Biochemist: The target is HTH-type transcriptional regulator SarZ, and the binder is a 92-residue minibinder.
Target sequence: MAVERPTEAAGPRLADFMCFAIYSANLAYGKAYKPILDELGVTYTQYIAIVALWENDHQTVRGLGENLFLESNTLTPILKKLEAQGYVRRRRDPSDERQVIVSLTDAGRALREKALPMNLVAATGLPSDEFDKLQKAVVTLRDNLRDHAQTHSR
Starting binder, our first template: HSAEDVIELLLYALENPEAFKEMYKNFAKEKYGMDEEDAEDNYEQFIDFIREFEEDMQNDPEEAELMLIELMEDKEFIDALLDAFNEFLAQQ

A model of the two together, with the target as the first chain:
């Protein structure tokens, strides 16, 4: 007796969706980062702000927001919390009082250095060349989708 | 646009939350192509900023000033929002 399987879905299956793969990978990263971020005492977004300033210190709030893909109204509360924790300093730009410069403190640098060995690279199970290829592919995907959305939102 | 224009918008939002919410969500949909859910989320983030700004105006005026400068650094956003707000006010 051969039973036909009429329930195979027409079109791509959920497991084949790129958007779902990225969404669920992000959830997995969030769960994996939680014990690390709890030990550091910061949120993910607070941490990447520290990393961004560690790479290029003395950024404007707008410039930092562009690097982090965050609007200024979202970023300001994050920076206020980091400043209260002693990790960053915010001051008016003496050369242009219409902007604020964000700087990393010694404590903020120490937090970044403490976090360096706590990374998740090994936990991905990917060889370093495959890790690098995947990371670049995801960045390309992000940039292409952002460009598409800008073109089709007119 | 001036700091005074921005402060007027922020105070209006606090005093007229339902009207501001409707204006802001329409702005987010028209200017940035957001759908209803994204516009609602974007509004909630902005109103949270505004409430924190109000608290700091009373408790830490120097911090409130930094918040205002930081918001105004996003000139394209703030100019577009003020234009939408002024059109909204003219239609009232």
């Amino acid at each position: 007796m051969a039973v036909e399987r009429p329930t195979e879905a027409a079109g791509p299956r959920l497991a084949d969706f790129m958007c779902f793969a990225i969404y669920s990978a992000n959830l997995a990263y969030g769960k994996a980062y939680k014990p690390i971020l709890d030990e550091l005492g910061v949120t993910y977004t607070q941490y990447i702000a520290i990393v961004a300033l560690w790479e290029n210190d003395h950024q404007t709030v707008r410039g930092l927001g562009e690097n982090l893909f965050l609007e200024s109204n979202t970023l300001t509360p994050i920076l206020k919390k980091l400043e209260a924790q002693g990790y960053v300093r915010r001051r008016r730009d003496p050369s242009d009082e219409r902007q604020v410069i964000v700087s990393l403190t010694d404590a903020g640098r120490a937090l970044r250095e403490k976090a360096l060995p706590m990374n998740l690279v090994a936990a991905t199970g990917l060889p370093s060349d495959e890790f690098d290829k995947l990371q670049k592919a995801v960045v390309t995907l992000r940039d292409n989708l952002r460009d598409h959305a800008q073109t089709h939102s007119r | 646009h001036s700091a005074e224009d921005v402060i007027e918008l922020l105070l209006y939002a606090l005093e007229n939350p339902e009207a501001f919410k409707e204006m802001y969500k329409n702005f987010a949909k028209e200017k940035y192509g957001m759908d209803e859910e994204d516009a609602e989320d974007n509004y909630e983030q902005f109103i949270d900023f505004i409430r924190e700004f109000e608290e700091d105006m009373q408790n830490d005026p120097e911090e409130a000033e930094l918040m205002l400068i930081e918001l105004m650094e996003d000139k394209e956003f703030i100019d577009a929002l003020l234009d939408a707000f002024n059109e909204f006010l003219a239609q009232q």
Every structure and every outcome here is computed by a structure prediction model, and no experiment has confirmed any of it. The first round pairs K31H with Q45N. K31, on helix 2, has no steady target contact, while Q45, on helix 3, hydrogen-bonds to the target's T74. What happens?

Structural biologist: The variant comes out level with the template in the prediction, so neither mutation is carried forward. H31 still finds no steady partner, and N45 only grazes the target's N73 and T74. Asparagine keeps the amide on a shorter side chain, which probably explains the looser contact.

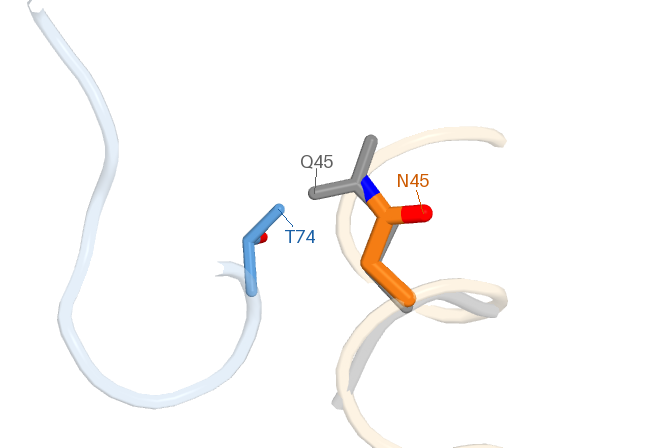
Close-up of Q45N, with the old side chain in gray, the new one in orange and the target's T74 in blue. Dashes in these pictures mark polar contacts in a single prediction; only those that persist from model to model count as bonds in the text.

Biochemist: Next come D48E, E52L and E65D. D48 and E52 are on helix 3. D48 touches nothing steadily, and E52 lies on the target's K80 and forms a salt bridge with it. E65, on helix 4, pairs with the target's R92.

Structural biologist: This one comes out ahead in the prediction, and all three mutations enter the template. L52 gives up the K80 salt bridge and rests on the target's P77 instead. D65 keeps its salt bridge to R92, and E48 still has no steady contact. A plausible reason is that a nonpolar leucine suits proline, but the three changes aren't separated.

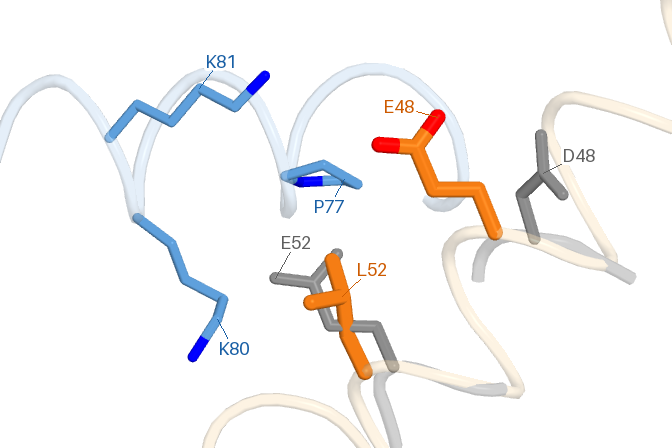
Close-up of E52L and D48E, with the target's P77, K80 and K81.

Biochemist: F49W, I69V and E70L follow. F49, on helix 3, sits against the target's N73 and T76. On helix 4, I69 covers the target's R92, R98, Q99 and V100. Its neighbor E70 touches V61 and V100, hydrogen-bonds to T76, forms a salt bridge with R90, and makes a backbone hydrogen bond to S72.

Structural biologist: It falls far behind in the prediction, and the template stays. The model settles on no reliable arrangement, so new contacts can't be read. Leucine cannot pair with R90's charge, which may contribute, though the round doesn't isolate it.

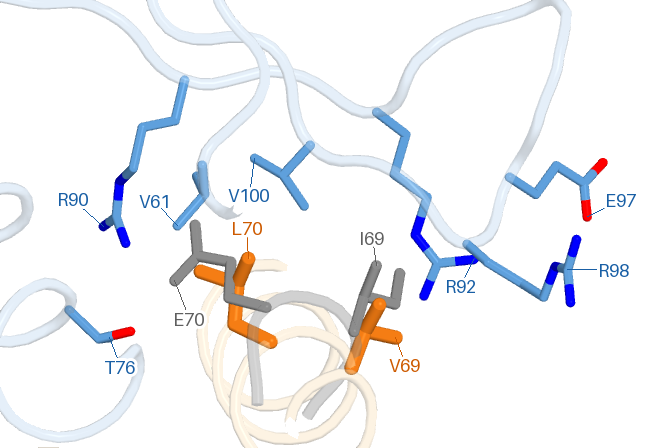
Close-up of E70L and I69V, with the target's V61, T76, R90, R92, E97, R98 and V100.

Biochemist: What about D56G with E70R? D56, on helix 3, forms a salt bridge with the target's K80, and E70 has the contacts just described.

Structural biologist: Again the variant drops far behind in the prediction, with no trustworthy placement, and the template is unchanged. Charge offers a likely reason: G56 has none to offer K80, and R70 would bring a positive charge toward the target's R90. How much each matters is unknown.

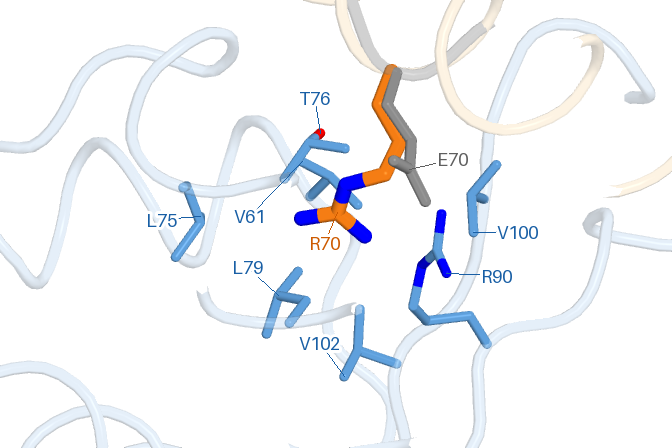
Close-up of E70R, laid onto the earlier design's pose, with the target's V61, L75, T76, L79, R90, V100 and V102.

Biochemist: Now Y32F, F49L and D74P. Y32, on helix 2, has no steady contact. F49 still lies on N73 and T76, and D74, in a loop, grazes the target's R62, E71 and S72.

Structural biologist: The trio comes out behind in the prediction, so nothing is kept. L49 holds N73 and T76 and adds P77, while P74 rests on S72. Elsewhere, F46 loses N73 and the side chain of E73 loses its hydrogen bond to V61's backbone. Proline at 74 also removes an acid near R62, a possible but unisolated cost.

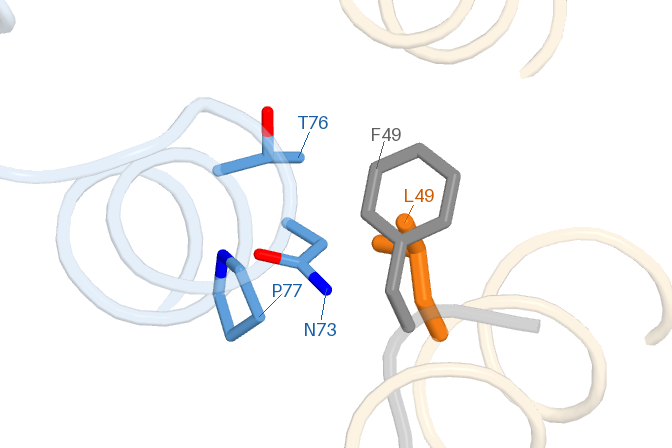
Close-up of F49L, with the target's N73, T76 and P77.

Biochemist: Q45N returns, this time with E63Q. Q45 hydrogen-bonds to T74. E63, on helix 4, forms salt bridges with the target's K80 and R90 but also sits close to the target's E83, which has the same charge.

Structural biologist: The pair moves ahead in the prediction and becomes the template. N45 only skims N73 and T74, while Q63 keeps a hydrogen bond to R90. Neutral glutamine loses the salt bridges but also the repulsion from E83, and that trade may be favorable. The pairing leaves credit undivided.

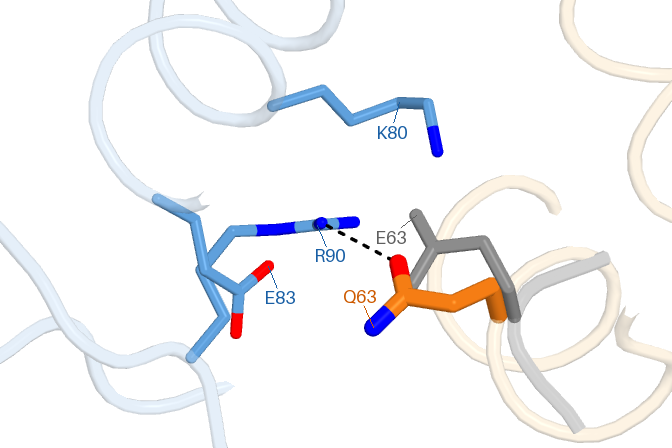
Close-up of E63Q, with the target's K80, E83 and R90.

Biochemist: E4D and N42Q are next. E4, on helix 1, has no steady contact, and N42, on helix 3, lightly brushes the target's E71.

Structural biologist: There is no real change in the prediction, and the template stands. D4 remains without a contact and Q42 brushes E71 just as N42 did. Both swaps preserve the chemical character of the side chain, which fits a flat result.

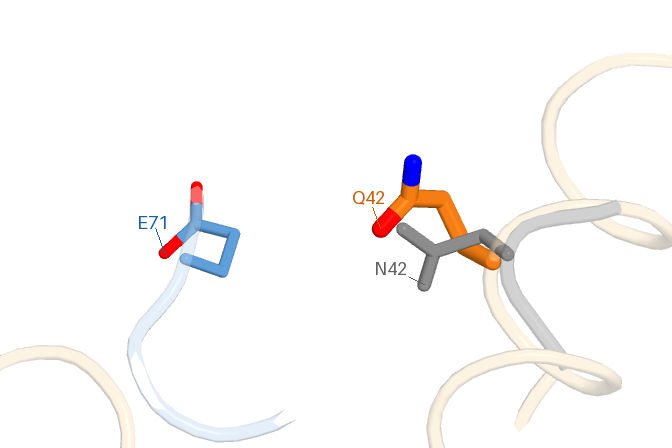
Close-up of N42Q, with the target's E71.

Biochemist: Helix 4 takes three mutations together: Q63Y, E70K and E73L. Q63 hydrogen-bonds to R90. E70 pairs with R90 and T76. The side chain of E73 hydrogen-bonds to the backbone of the target's R62 and V100, and it also lies on R62 and Q99.

Structural biologist: In the prediction this comes out far behind, without a dependable pose, and is dropped. K70 would place like charge near R90, and L73 has no side-chain group for hydrogen bonding. Either could hurt, and Y63 can't be ruled out.

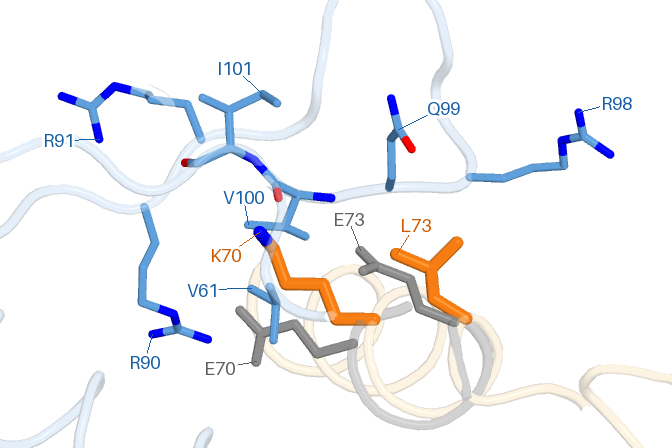
Close-up of E70K and E73L, laid onto the earlier design's pose, with the target's V61, R90, R91, R98, Q99, V100 and I101.

Biochemist: Consider A13G with F46M. A13, on helix 1, has no steady contact, and F46, on helix 3, rests on the target's N73.

Structural biologist: The variant comes out ahead in the prediction, and both mutations join the template. M46 still rests on N73. Around it, Y24 gains a hydrogen bond to N73, N45 settles on T74, and E73 gains a hydrogen bond to the target's T60, while L66 loses V100. The contacts don't show which mutation brings this about.

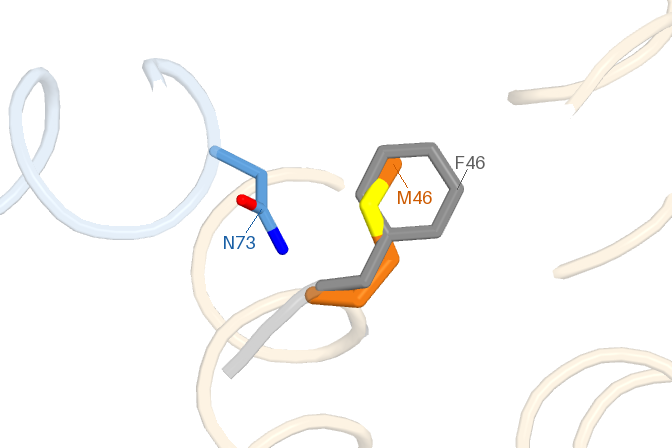
Close-up of F46M, with the target's N73.

Biochemist: L11Q and Y24F come next. L11, on helix 1, has no steady contact. Y24, on helix 2, has that new hydrogen bond to N73.

Structural biologist: They leave the prediction level with the template, which remains as it was. F24 only grazes N73, since phenylalanine lacks the hydroxyl. That hydrogen bond therefore seems to add little, unless L11Q masks a loss.

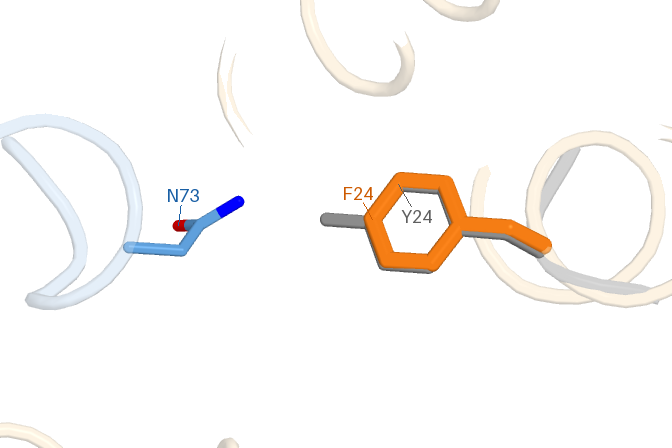
Close-up of Y24F, with the target's N73.

Biochemist: Then Q63E, a return to the earlier residue, with I69V. Q63 hydrogen-bonds to R90, and I69 covers R92, R98, Q99 and V100.

Structural biologist: The result is a tie in the prediction, and neither mutation is adopted. E63 recovers its salt bridges to K80 and R90, along with the like charge near E83. V69 keeps R98, Q99 and V100 but loses R92, as a smaller side chain might.

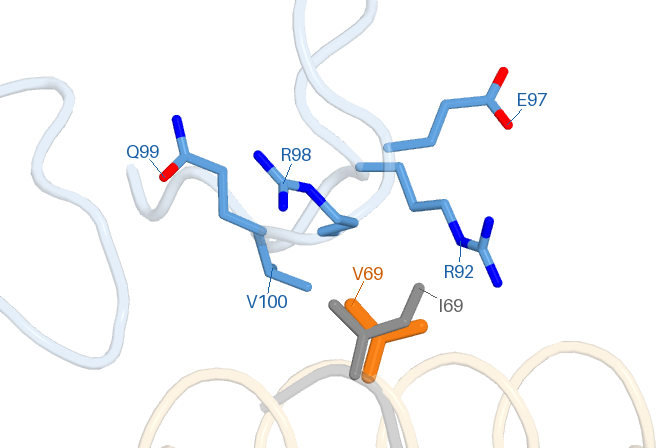
Close-up of I69V, with the target's R92, E97, R98, Q99 and V100.

Biochemist: Does I69V behave differently beside D41Q? D41, on helix 3, has no steady contact.

Structural biologist: Not noticeably: the variant is on a par with the template in the prediction and isn't kept. Q41 stays contact-free, V69 again loses only R92, and L66 gains V100. Valine is still nonpolar, which probably preserves most of the fit.

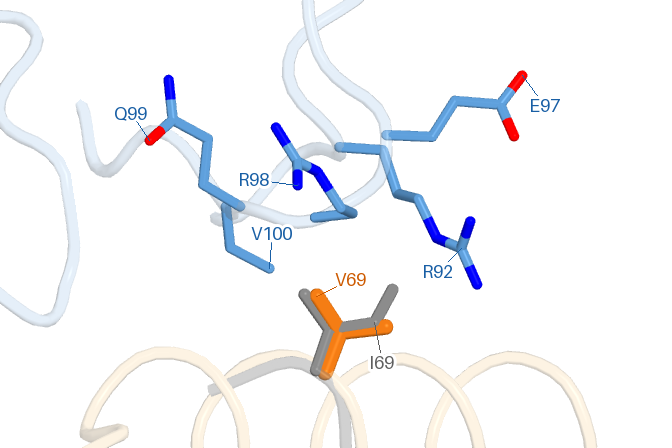
Close-up of I69V, with the target's R92, E97, R98, Q99 and V100.

Biochemist: And I69V with V6T, where V6, on helix 1, also lacks a steady contact?

Structural biologist: Level once more in the prediction, with the template retained. T6 touches nothing steadily, V69 repeats its pattern, and L71 gains a backbone hydrogen bond to S72. Position 69 appears to tolerate a slightly smaller aliphatic side chain.

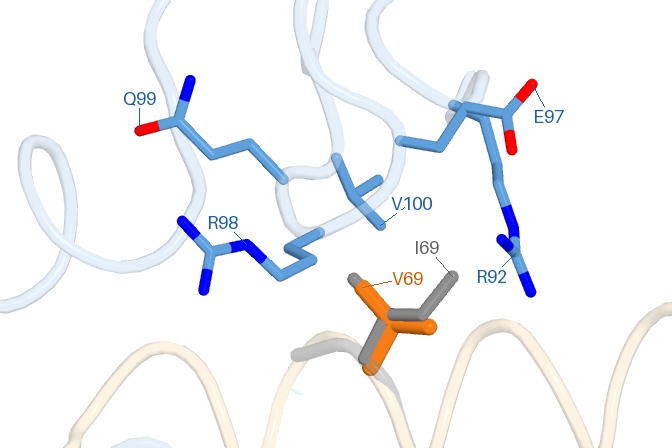
Close-up of I69V, with the target's R92, E97, R98, Q99 and V100.

Biochemist: L66V and E73F, both on helix 4. L66 lies on the target's R90 and R92. The side chain of E73 hydrogen-bonds to T60 and to the backbone of V61, R62 and V100.

Structural biologist: That pair lands far behind in the prediction, no reliable pose emerges, and the template holds. Phenylalanine's side chain can't replace those hydrogen bonds, a likely problem, although L66V may share the blame.

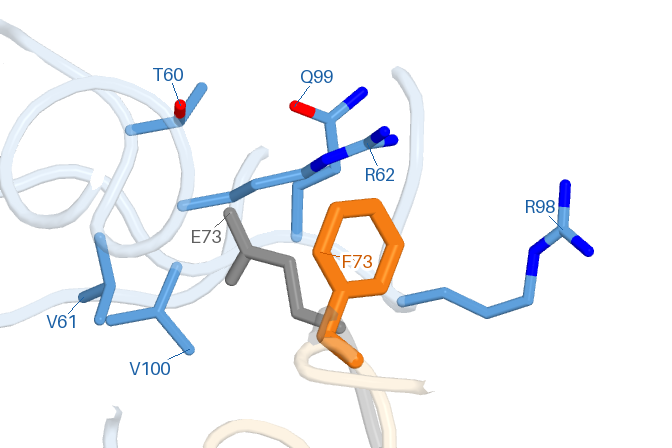
Close-up of E73F, with the target's T60, V61, R62, R98, Q99 and V100.

Biochemist: E48S and D65T? E48 now rests on P77, and D65 only grazes R92.

Structural biologist: The variant is far behind in the prediction, again without a usable pose, so both are discarded. Threonine removes a negative charge near R92, but such modest contacts don't explain so large a drop.

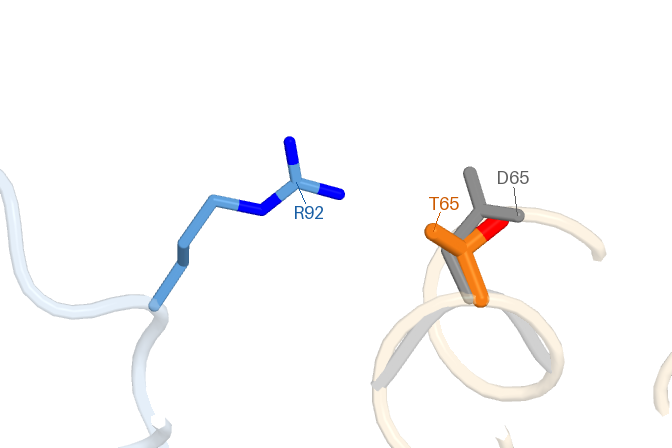
Close-up of D65T, laid onto the earlier design's pose, with the target's R92.

Biochemist: D56Y and K75D next. D56 has its salt bridge to K80, and K75, on helix 5, grazes R62.

Structural biologist: It comes out far behind in the prediction, with no confident placement, and the template is untouched. Tyrosine lacks the charge to pair with K80, which may matter. An acid near R62 should be welcome on charge alone, so K75D's part is unclear.

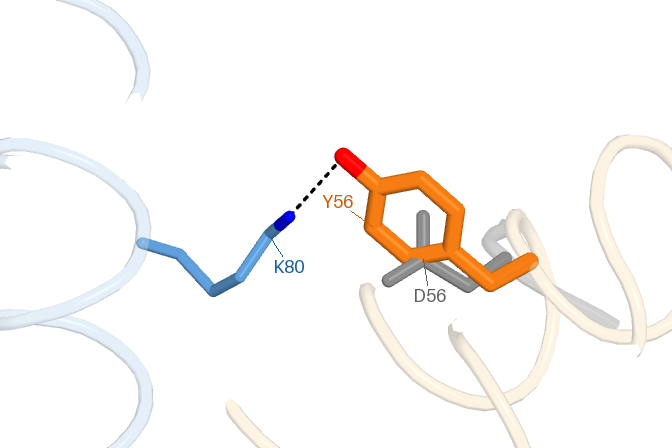
Close-up of D56Y, with the target's K80.

Biochemist: Now Q63L with F77Y. Q63 hydrogen-bonds to R90, and F77, on helix 5, rests on the target's E71 and N73.

Structural biologist: Far behind in the prediction, and rejected, though here the pose is readable. L63 and Y77 only skim R90 and N73. E73 loses T60, and D74 loses its hydrogen bond to S72's backbone. Leucine can't hydrogen-bond to R90 through its side chain, one probable cost among several.

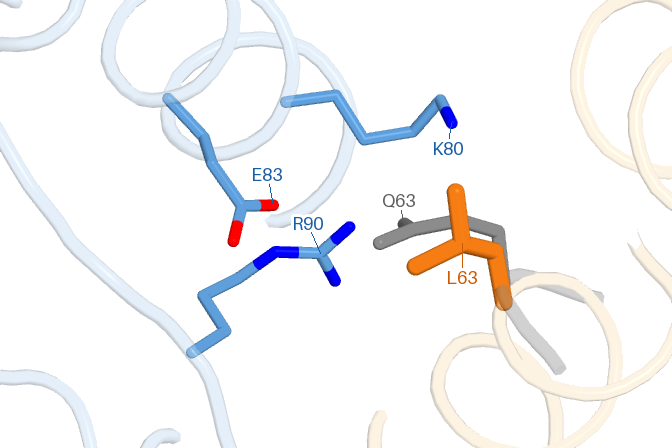
Close-up of Q63L, with the target's K80, E83 and R90.

Biochemist: L52T and E70D? L52 lies on P77 and K80, and E70 touches V61, T76 and V100, with its hydrogen bond to T76 and salt bridge to R90.

Structural biologist: This too is far behind in the prediction, and the template stays. T52 loses P77. D70 keeps T76 and R90 but loses V100, and E73 loses T60 and its contacts with V61. Aspartate's shorter side chain may disturb the fit even with the charge intact, but L52T is equally suspect.

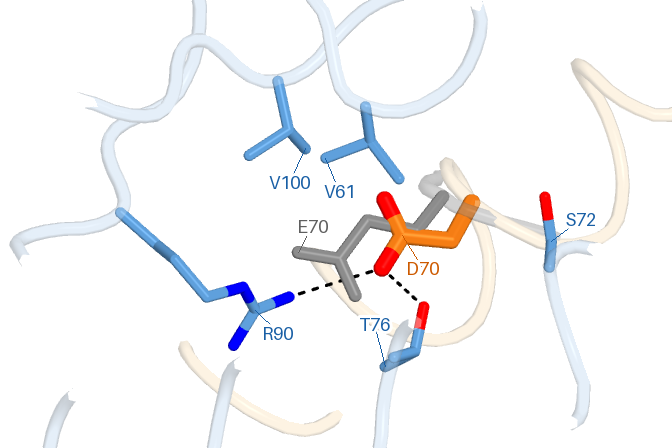
Close-up of E70D, with the target's V61, S72, T76, R90 and V100.

Biochemist: So which design is the overall best?

Structural biologist: The template from the A13G and F46M round. It differs from the start by A13G, Q45N, F46M, D48E, E52L, E63Q and E65D, and comes out far ahead of it in the prediction.
Best design: HSAEDVIELLLYGLENPEAFKEMYKNFAKEKYGMDEEDAEDNYENMIEFIRLFEEDMQNDPEQADLMLIELMEDKEFIDALLDAFNEFLAQQ

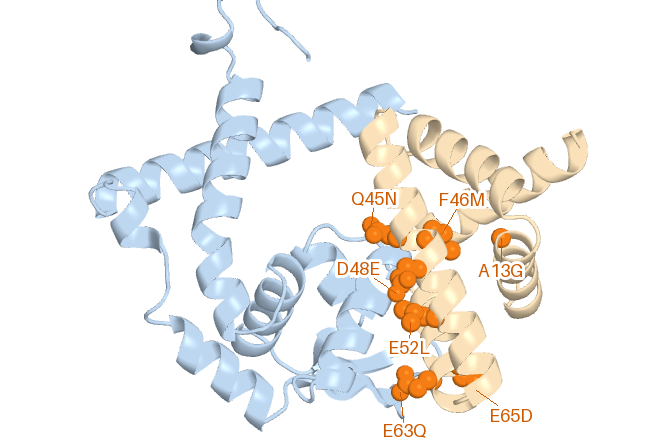
The whole final complex, with the target in pale blue, the binder in pale orange and the side chains that differ from the start as orange spheres.

Biochemist: What does this target want from a binder?

Structural biologist: The predictions favor acids facing its basic residues. Glutamate at 70 meets R90 and T76, and leucine, arginine, lysine and aspartate there all appear in variants that fall far behind. Glutamate at 73 reaches T60 and the backbone of V61, R62 and V100, and aspartate at 56 pairs with K80. Replacements at both fare badly too, always in company.

Biochemist: And the nonpolar positions?

Structural biologist: Leucine at 52 suits P77, and phenylalanine at 49 and 77 looks worth keeping. Position 69 accepts isoleucine or valine, and 46 works with phenylalanine or methionine. At 63, glutamine or glutamate serves, whereas tyrosine and leucine sit in failing combinations. What the predictions advise against is positive charge facing R90, or losing the acids at 56, 70 and 73. Since mutations came in groups, these remain leanings to test one at a time.